The target is M29L, a protein from Leporipoxvirus. The binding site spans two of its helices and the extended stretch of chain at its C-terminus.

Target sequence: MDPINTLWHNALSSGNAAVSETKPIFGDTIKYEKIVSWQTKNPCTVLNEYCQITFREWSINVTRAGQSHSPTFTAVVTVSGYSFKSATGSNKKEARKNAAKEAMDVILKHVVIKF

Starting minibinder, 81 residues: SMSVEELARAAERELEEMAAKFGNSWFFNERVVRQFRAAIESYRRSGDPEGLRELLEKLKRVRKEGERLQRELERRRREAQ

Structure prediction before any mutation:
Amino acid sequence: MDPINTLWHNALSSGNAAVSETKPIFGDTIKYEKIVSWQTKNPCTVLNEYCQITFREWSINVTRAGQSHSPTFTAVVTVSGYSFKSATGSNKKEARKNAAKEAMDVILKHVVIKF
Amino acid sequence: SMSVEELARAAERELEEMAAKFGNSWFFNERVVRQFRAAIESYRRSGDPEGLRELLEKLKRVRKEGERLQRELERRRREAQ
Repeated sequence: MDPINTLWHNALSSGNAAVSETKPIFGDTIKYEKIVSWQTKNPCTVLNEYCQITFREWSINVTRAGQSHSPTFTAVVTVSGYSFKSATGSNKKEARKNAAKEAMDVILKHVVIKF
Repeated sequence: SMSVEELARAAERELEEMAAKFGNSWFFNERVVRQFRAAIESYRRSGDPEGLRELLEKLKRVRKEGERLQRELERRRREAQ
């Protein structure tokens, strides 16, 4: 048994009355090999794969702003009802990639890594 | 054969070198480093040299993969110029 995973789960269980509302939102167990494979992929592809393996619903909403000749696109990722920090880009594709990167940077700080 | 303390020191050195080498990459971010560090300490406290040997081998495999990933990312950066 992996002691790190055990300590993490015990912390959640032992404090459930006091910390039940503070449990990690993105505490999914992800195989380390999967995280390695993600390092070289487009962040949007990575976000999609994460949501597929964890059975989470997700969306990216893109809005346009600024001057017509120099628009700024803003994207927000939502996963399981949680909206991440927005990101911008010079086009929709870039904004989506930046927002997906932002979301995955946060998610990967909370997952339980299975080695 | 190495002692538990020698194995733990070897694993800690490898972990520290890898943390410096790979920085904040997703595959070796602060979460990964903390999980490895906690495992090393757990095996050290329980006196489990076999667990430490297995963990050290895992770190070495991850290091090989990390070096391959760095070469691939560098290659892609050059191609995007």

On the target, one helix presents Y32, E33, V36, W38 and Q39, with T40 just beyond it. The other presents M104, D105, L108 and K109, and leads into the tail from V111 to F115. All structures here are computed, and each outcome reflects a prediction model's scoring of the interface, not a measurement. Each design is made from, and compared with, the best so far, called the parent sequence.

## Design 1

Q: What does R31Y/Q35I do in the binder's second helix?

A: Predicted affinity decreases sharply. In the parent sequence, R31 and Q35 hydrogen-bond to the backbone of target V111 and I113, respectively. The variant cannot be placed reliably on the target. Losing those bonds may be why, but neither replacement can be singled out.

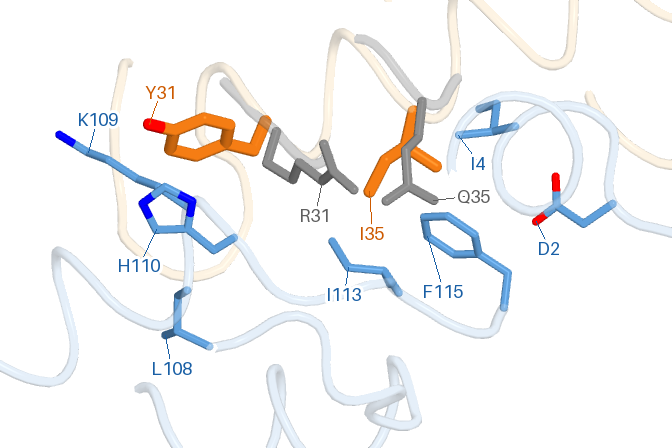
R31Y/Q35I overlaid on the parent pose, with old side chains gray, new ones orange and target residues, including K109, I113 and F115, blue. Only one of the repeated predictions is pictured each time, with dashes for its possible hydrogen bonds; the text counts only contacts that most of the models share.

## Design 2

Q: How does N29S/R31N fare?

A: It is a far better predicted binder and becomes the parent sequence. N31 keeps arginine's contacts with target K109 and V111 and adds a hydrogen bond to the L108 backbone. Position 29 only grazes target L108, before and after. Binder Q35 gains a bond to the target's V111 backbone, and binder K58 a salt bridge to target E33. A short amide plausibly suits this exposed backbone, though the two replacements share the credit.

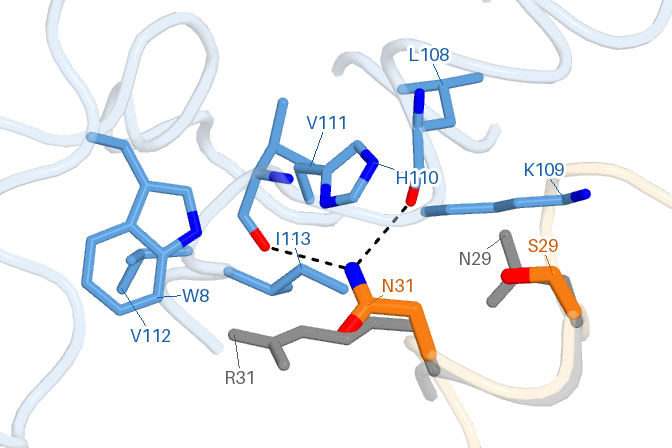
N29S/R31N beside target L108, K109 and V111.

## Design 3

Q: What follows from W26I/Q35A?

A: The modelled interaction gets weaker. In the binder's loop, W26 lies against target W38, Q39, V46, M104 and L108 and hydrogen-bonds to D105; isoleucine no longer reaches V46, M104 or D105. Alanine gives up Q35's bonds to the target's tail, and the binder shifts. Either loss could be responsible.

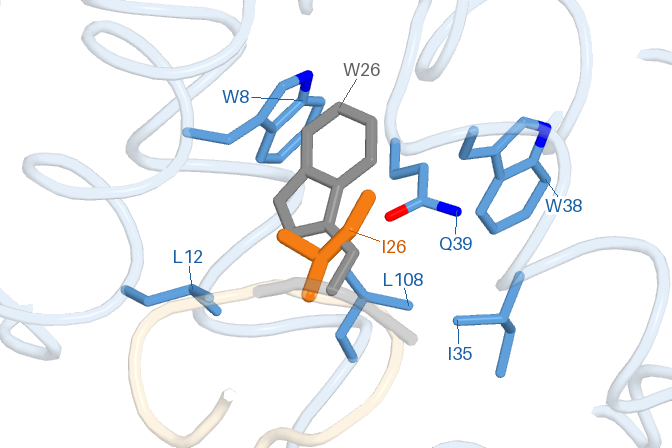
W26I near target W38, Q39 and L108, with the old binder overlaid on the new pose.

## Design 4

Q: What happens with F36V, in the second helix?

A: This is a much poorer predicted binder. Phenylalanine touches target Y32 and F115, while valine keeps only F115. Binder W26 and F27 also lose their backbone hydrogen bonds to target Q39, suggesting that the disturbance spreads to the loop.

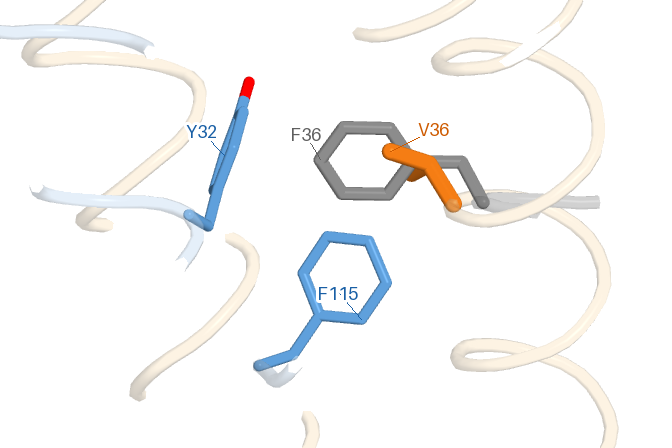
F36V with target Y32 and F115.

## Design 5

Q: And the combination F27N/F36V?

A: It is far inferior to the parent sequence by the score. Binder F27 rests on target V36 and Q39 and makes backbone hydrogen bonds to Y32 and Q39; asparagine merely touches Q39. Valine again loses target Y32. Since F36V alone is so costly, the share due to F27N is unclear.

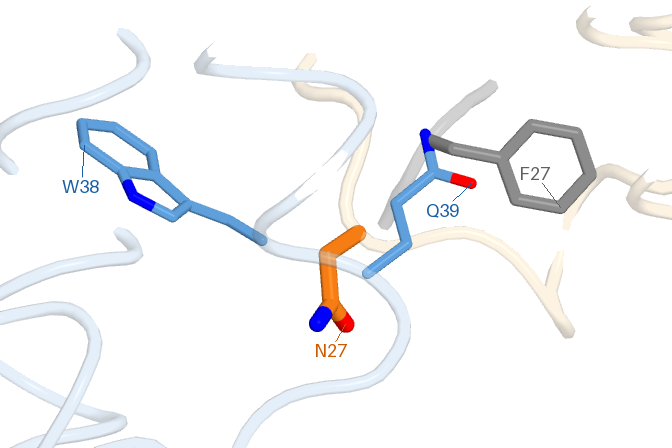
F27N near target W38 and Q39, with the old binder overlaid on the new pose.

## Design 6

Q: How does the loop replacement S29L compare?

A: It is predicted to impair binding. Serine brushes target L108, and leucine finds no lasting contact. Nearby, binder W26 and F27 lose backbone bonds to target Q39 and Y32, respectively, so the effect may come through the loop's shape.

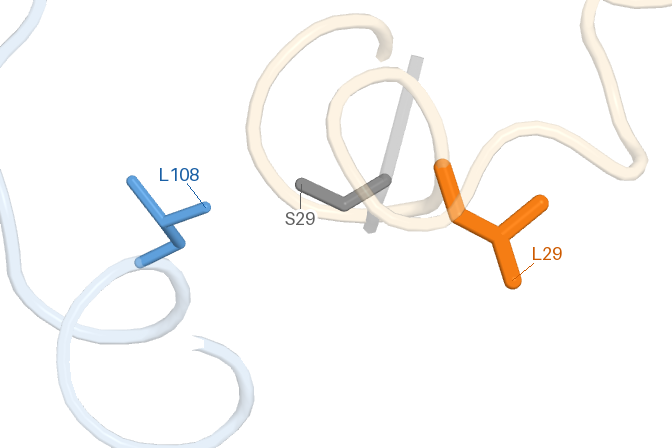
S29L beside target L108.

## Design 7

Q: What does N31W do?

A: Predicted affinity decreases. Tryptophan keeps the contacts with target K109 and V111 and also touches H110, but loses the hydrogen bond to the L108 backbone. The extra surface apparently cannot make up for asparagine's polar fit.

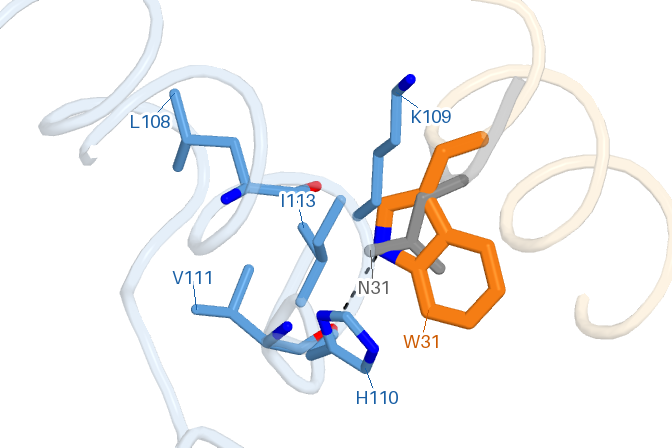
N31W with target L108, K109, H110 and V111.

## Design 8

Q: What is the effect of F36A?

A: It is predicted to improve binding and is carried forward. Alanine gives up target Y32 but still touches F115, while binder L55, K58 and V62 gain packing against target F115, E33 and V36, respectively. Valine produces some of the same gains, so these alone are an incomplete explanation. Alanine's stronger preference for helices may matter, and with it the loop keeps its bonds to target Q39.

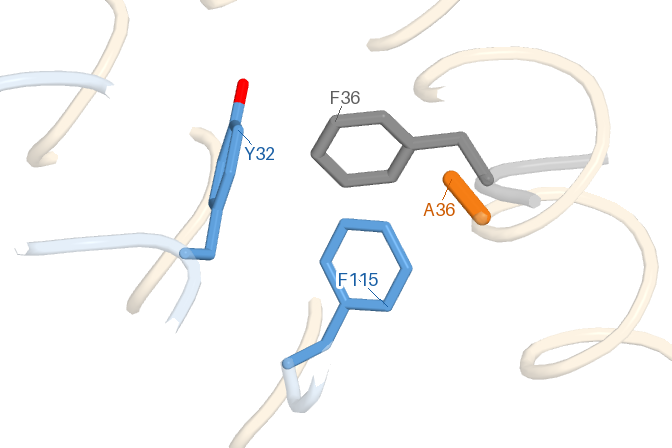
F36A with target Y32 and F115.

## Design 9

Q: How does N31V/K58N turn out?

A: The result is a poorer predicted binder. Valine's side chain cannot reproduce N31's hydrogen bonds to the target backbone. In the third helix, asparagine loses K58's salt bridge to target E33 and its bond to the F115 backbone. Both losses may contribute.

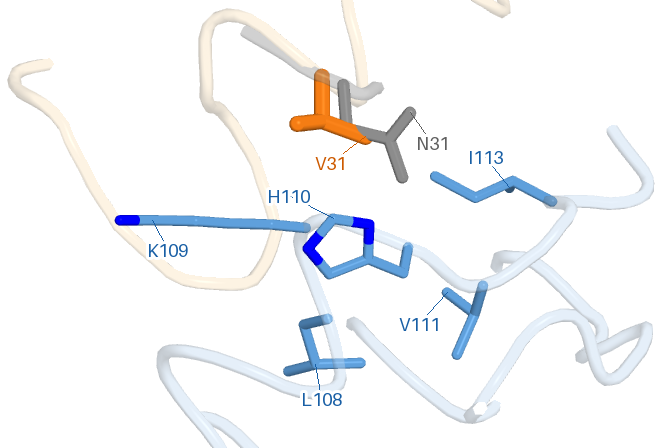
N31V near target L108, K109 and V111.

## Design 10

Q: What about R34Q, in the second helix?

A: The modelled interaction gets weaker. Arginine only skims target K109, and glutamine has no stable partner, so direct contacts explain little. The binder's loop loses its backbone bonds to target Q39, which suggests an indirect effect.

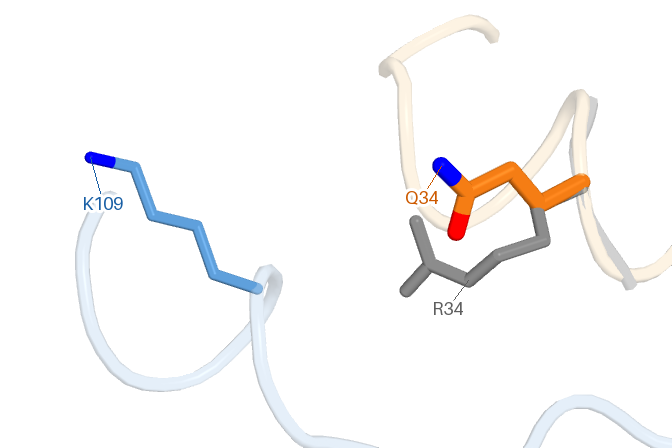
R34Q beside target K109.

## Design 11

Q: What does L69K do in the third helix?

A: Predicted affinity is about the same, and the parent sequence stays. Lysine touches target T40 as leucine does, perhaps through the hydrocarbon part of its side chain. The loop's backbone bonds to target Q39 disappear here too, so their loss does not always carry a penalty.

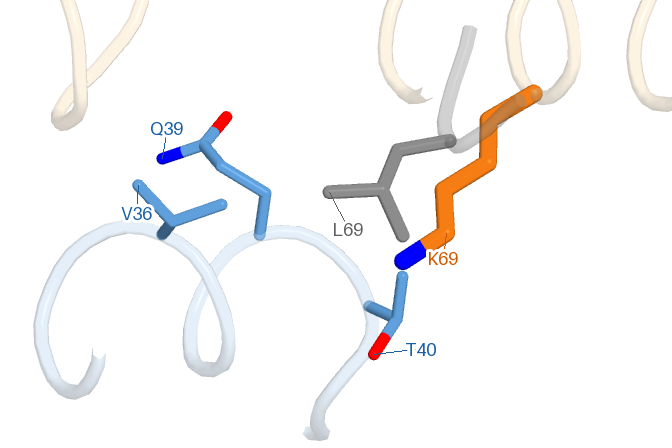
L69K with target V36, Q39 and T40.

## Design 12

Q: How does Q35L fare?

A: It is predicted to impair binding severely. Binder Q35 hydrogen-bonds to the backbone of target V111 and I113 while lying against V112, I113 and F115. With leucine, no dependable binding arrangement emerges. The two side chains are similar in size, which points to the amide as the important feature.

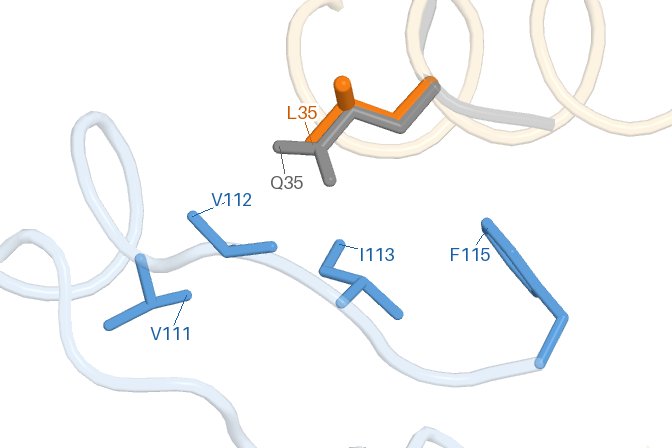
Q35L overlaid on the parent pose, beside target V111, V112, I113 and F115.

## Design 13

Q: What happens with L69I?

A: The modelled interaction gets stronger, and L69I joins the parent sequence. Isoleucine keeps the contact with target T40 and adds Q39. Branching closer to the backbone may fit the end of this target helix more snugly than leucine or lysine does.

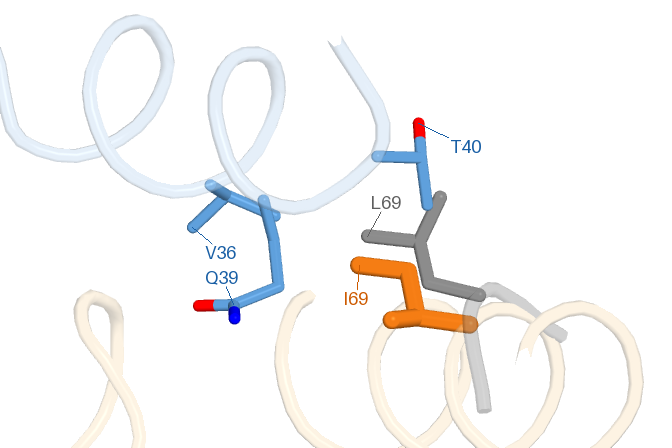
L69I with target V36, Q39 and T40.

## Design 14

Q: What does K58N do on its own?

A: Predicted affinity decreases greatly. Asparagine still touches target F115 but loses the bond to its backbone and the salt bridge to E33. Binder R61 pairs with target E33 instead, without restoring the score. Lysine's reach and positive charge both seem to count here.

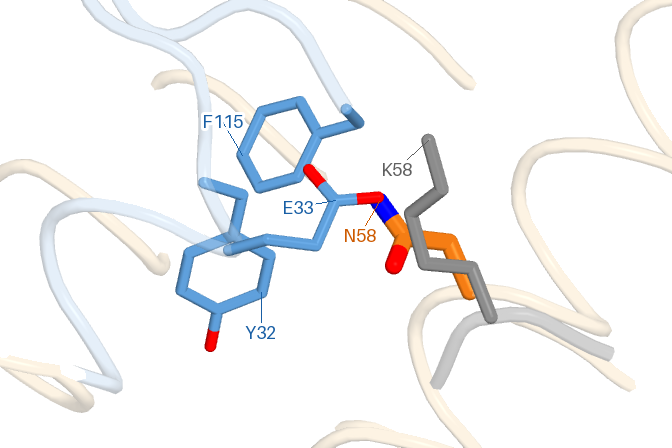
K58N among target Y32, E33 and F115.

## Design 15

Q: How does S25T, in the loop, compare?

A: It is roughly level by the score and is not kept. Both small hydroxyl side chains make only glancing contact with target Q39, so the added methyl probably has little to act on.

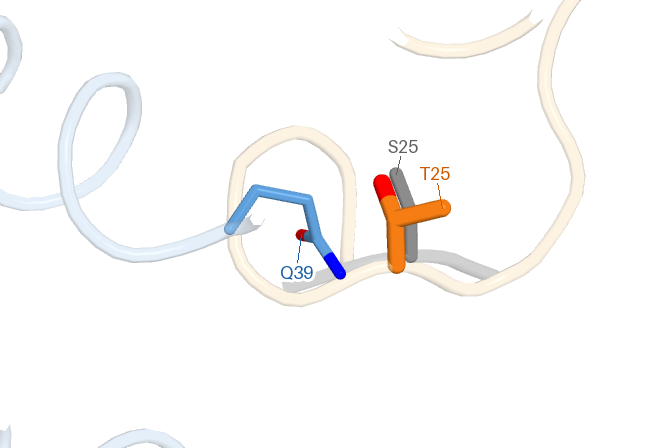
S25T near target Q39, with the old binder overlaid on the new pose.

## Design 16

Q: What is the effect of A36L?

A: Predicted binding hardly changes, so alanine stays. Either residue touches target F115, although with leucine, binder V32 and L55 no longer do. Leucine is larger than valine yet tolerated, so shape or helix preference seems to matter more here than size alone.

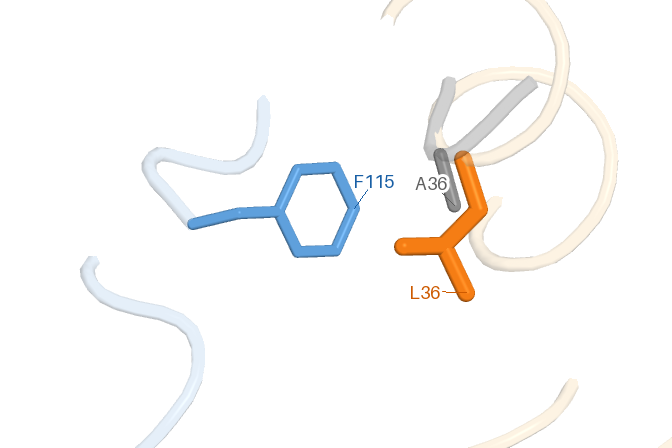
A36L beside target F115.

## Design 17

Q: What follows from Q70L, in the third helix?

A: The modelled interaction is essentially unchanged, and the replacement is not adopted. Neither residue makes persistent contact with the target, which probably explains the indifference.

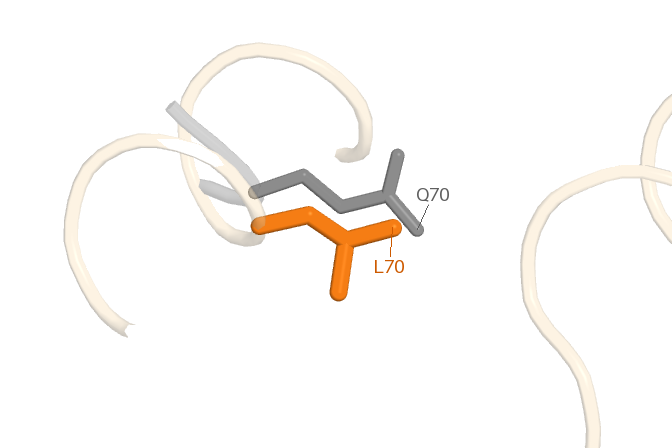
Q70L, with no target residue near enough to draw.

## Design 18

Q: How does W26R turn out?

A: It is a far poorer predicted binder. Arginine forms a salt bridge with target D105 and still touches L108, but loses tryptophan's packing against W38, Q39, V46 and M104. A charge pair appears to be no substitute for a broad ring on this largely nonpolar patch.

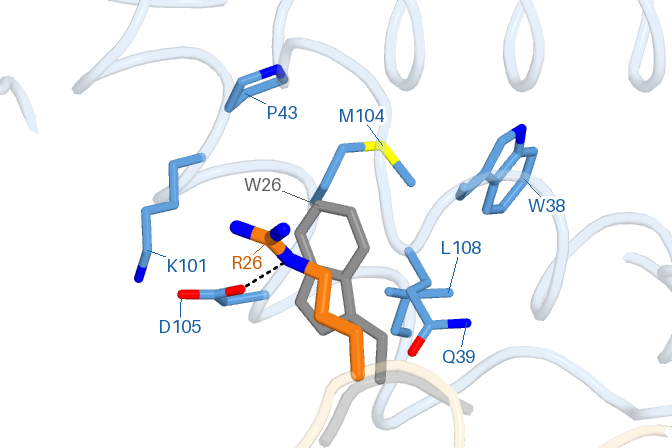
W26R among target W38, Q39, M104, D105 and L108.

## What the predictions favor

The best design overall is design 13, which carries N29S/R31N/F36A/L69I. It is a far better predicted binder than the starting sequence, and its interface is modelled with confidence.

Final sequence: SMSVEELARAAERELEEMAAKFGNSWFFSENVVRQARAAIESYRRSGDPEGLRELLEKLKRVRKEGERIQRELERRRREAQ

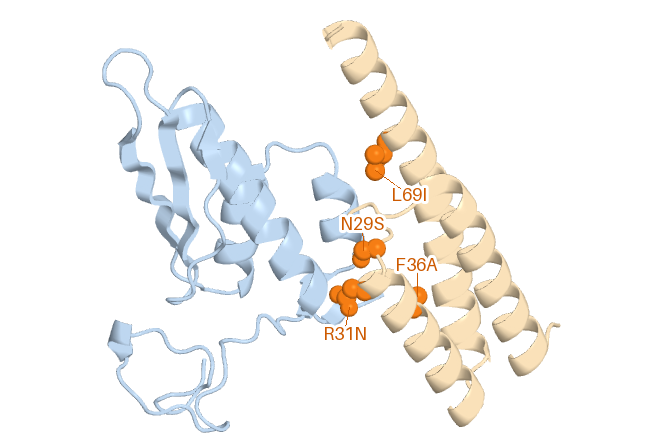
The final complex, with the target pale blue, the binder pale orange and the N29S/R31N/F36A/L69I side chains as orange spheres.

The predictions favor a binder that meets the target's exposed backbone with amides: N31 for target L108 and V111, and Q35 for target V111 and I113. They also favor a large aromatic, W26, on the patch between target W38 and L108, and a long, positively charged residue, K58, reaching target E33 and F115.

Nonpolar packing surrounds these anchors. Binder F27 and V62 cover target V36, while binder V32 and L55 meet target F115. Alanine or leucine suits binder position 36, and isoleucine is the best residue tried at 69, against target Q39 and T40.

The replacements to avoid, by the score, are hydrophobic residues at binder positions 31 and 35, valine at 36, arginine at 26 and asparagine at 58. Slight contact does not make a position free to change: S25T and Q70L are tolerated, but S29L and R34Q are both predicted to impair binding.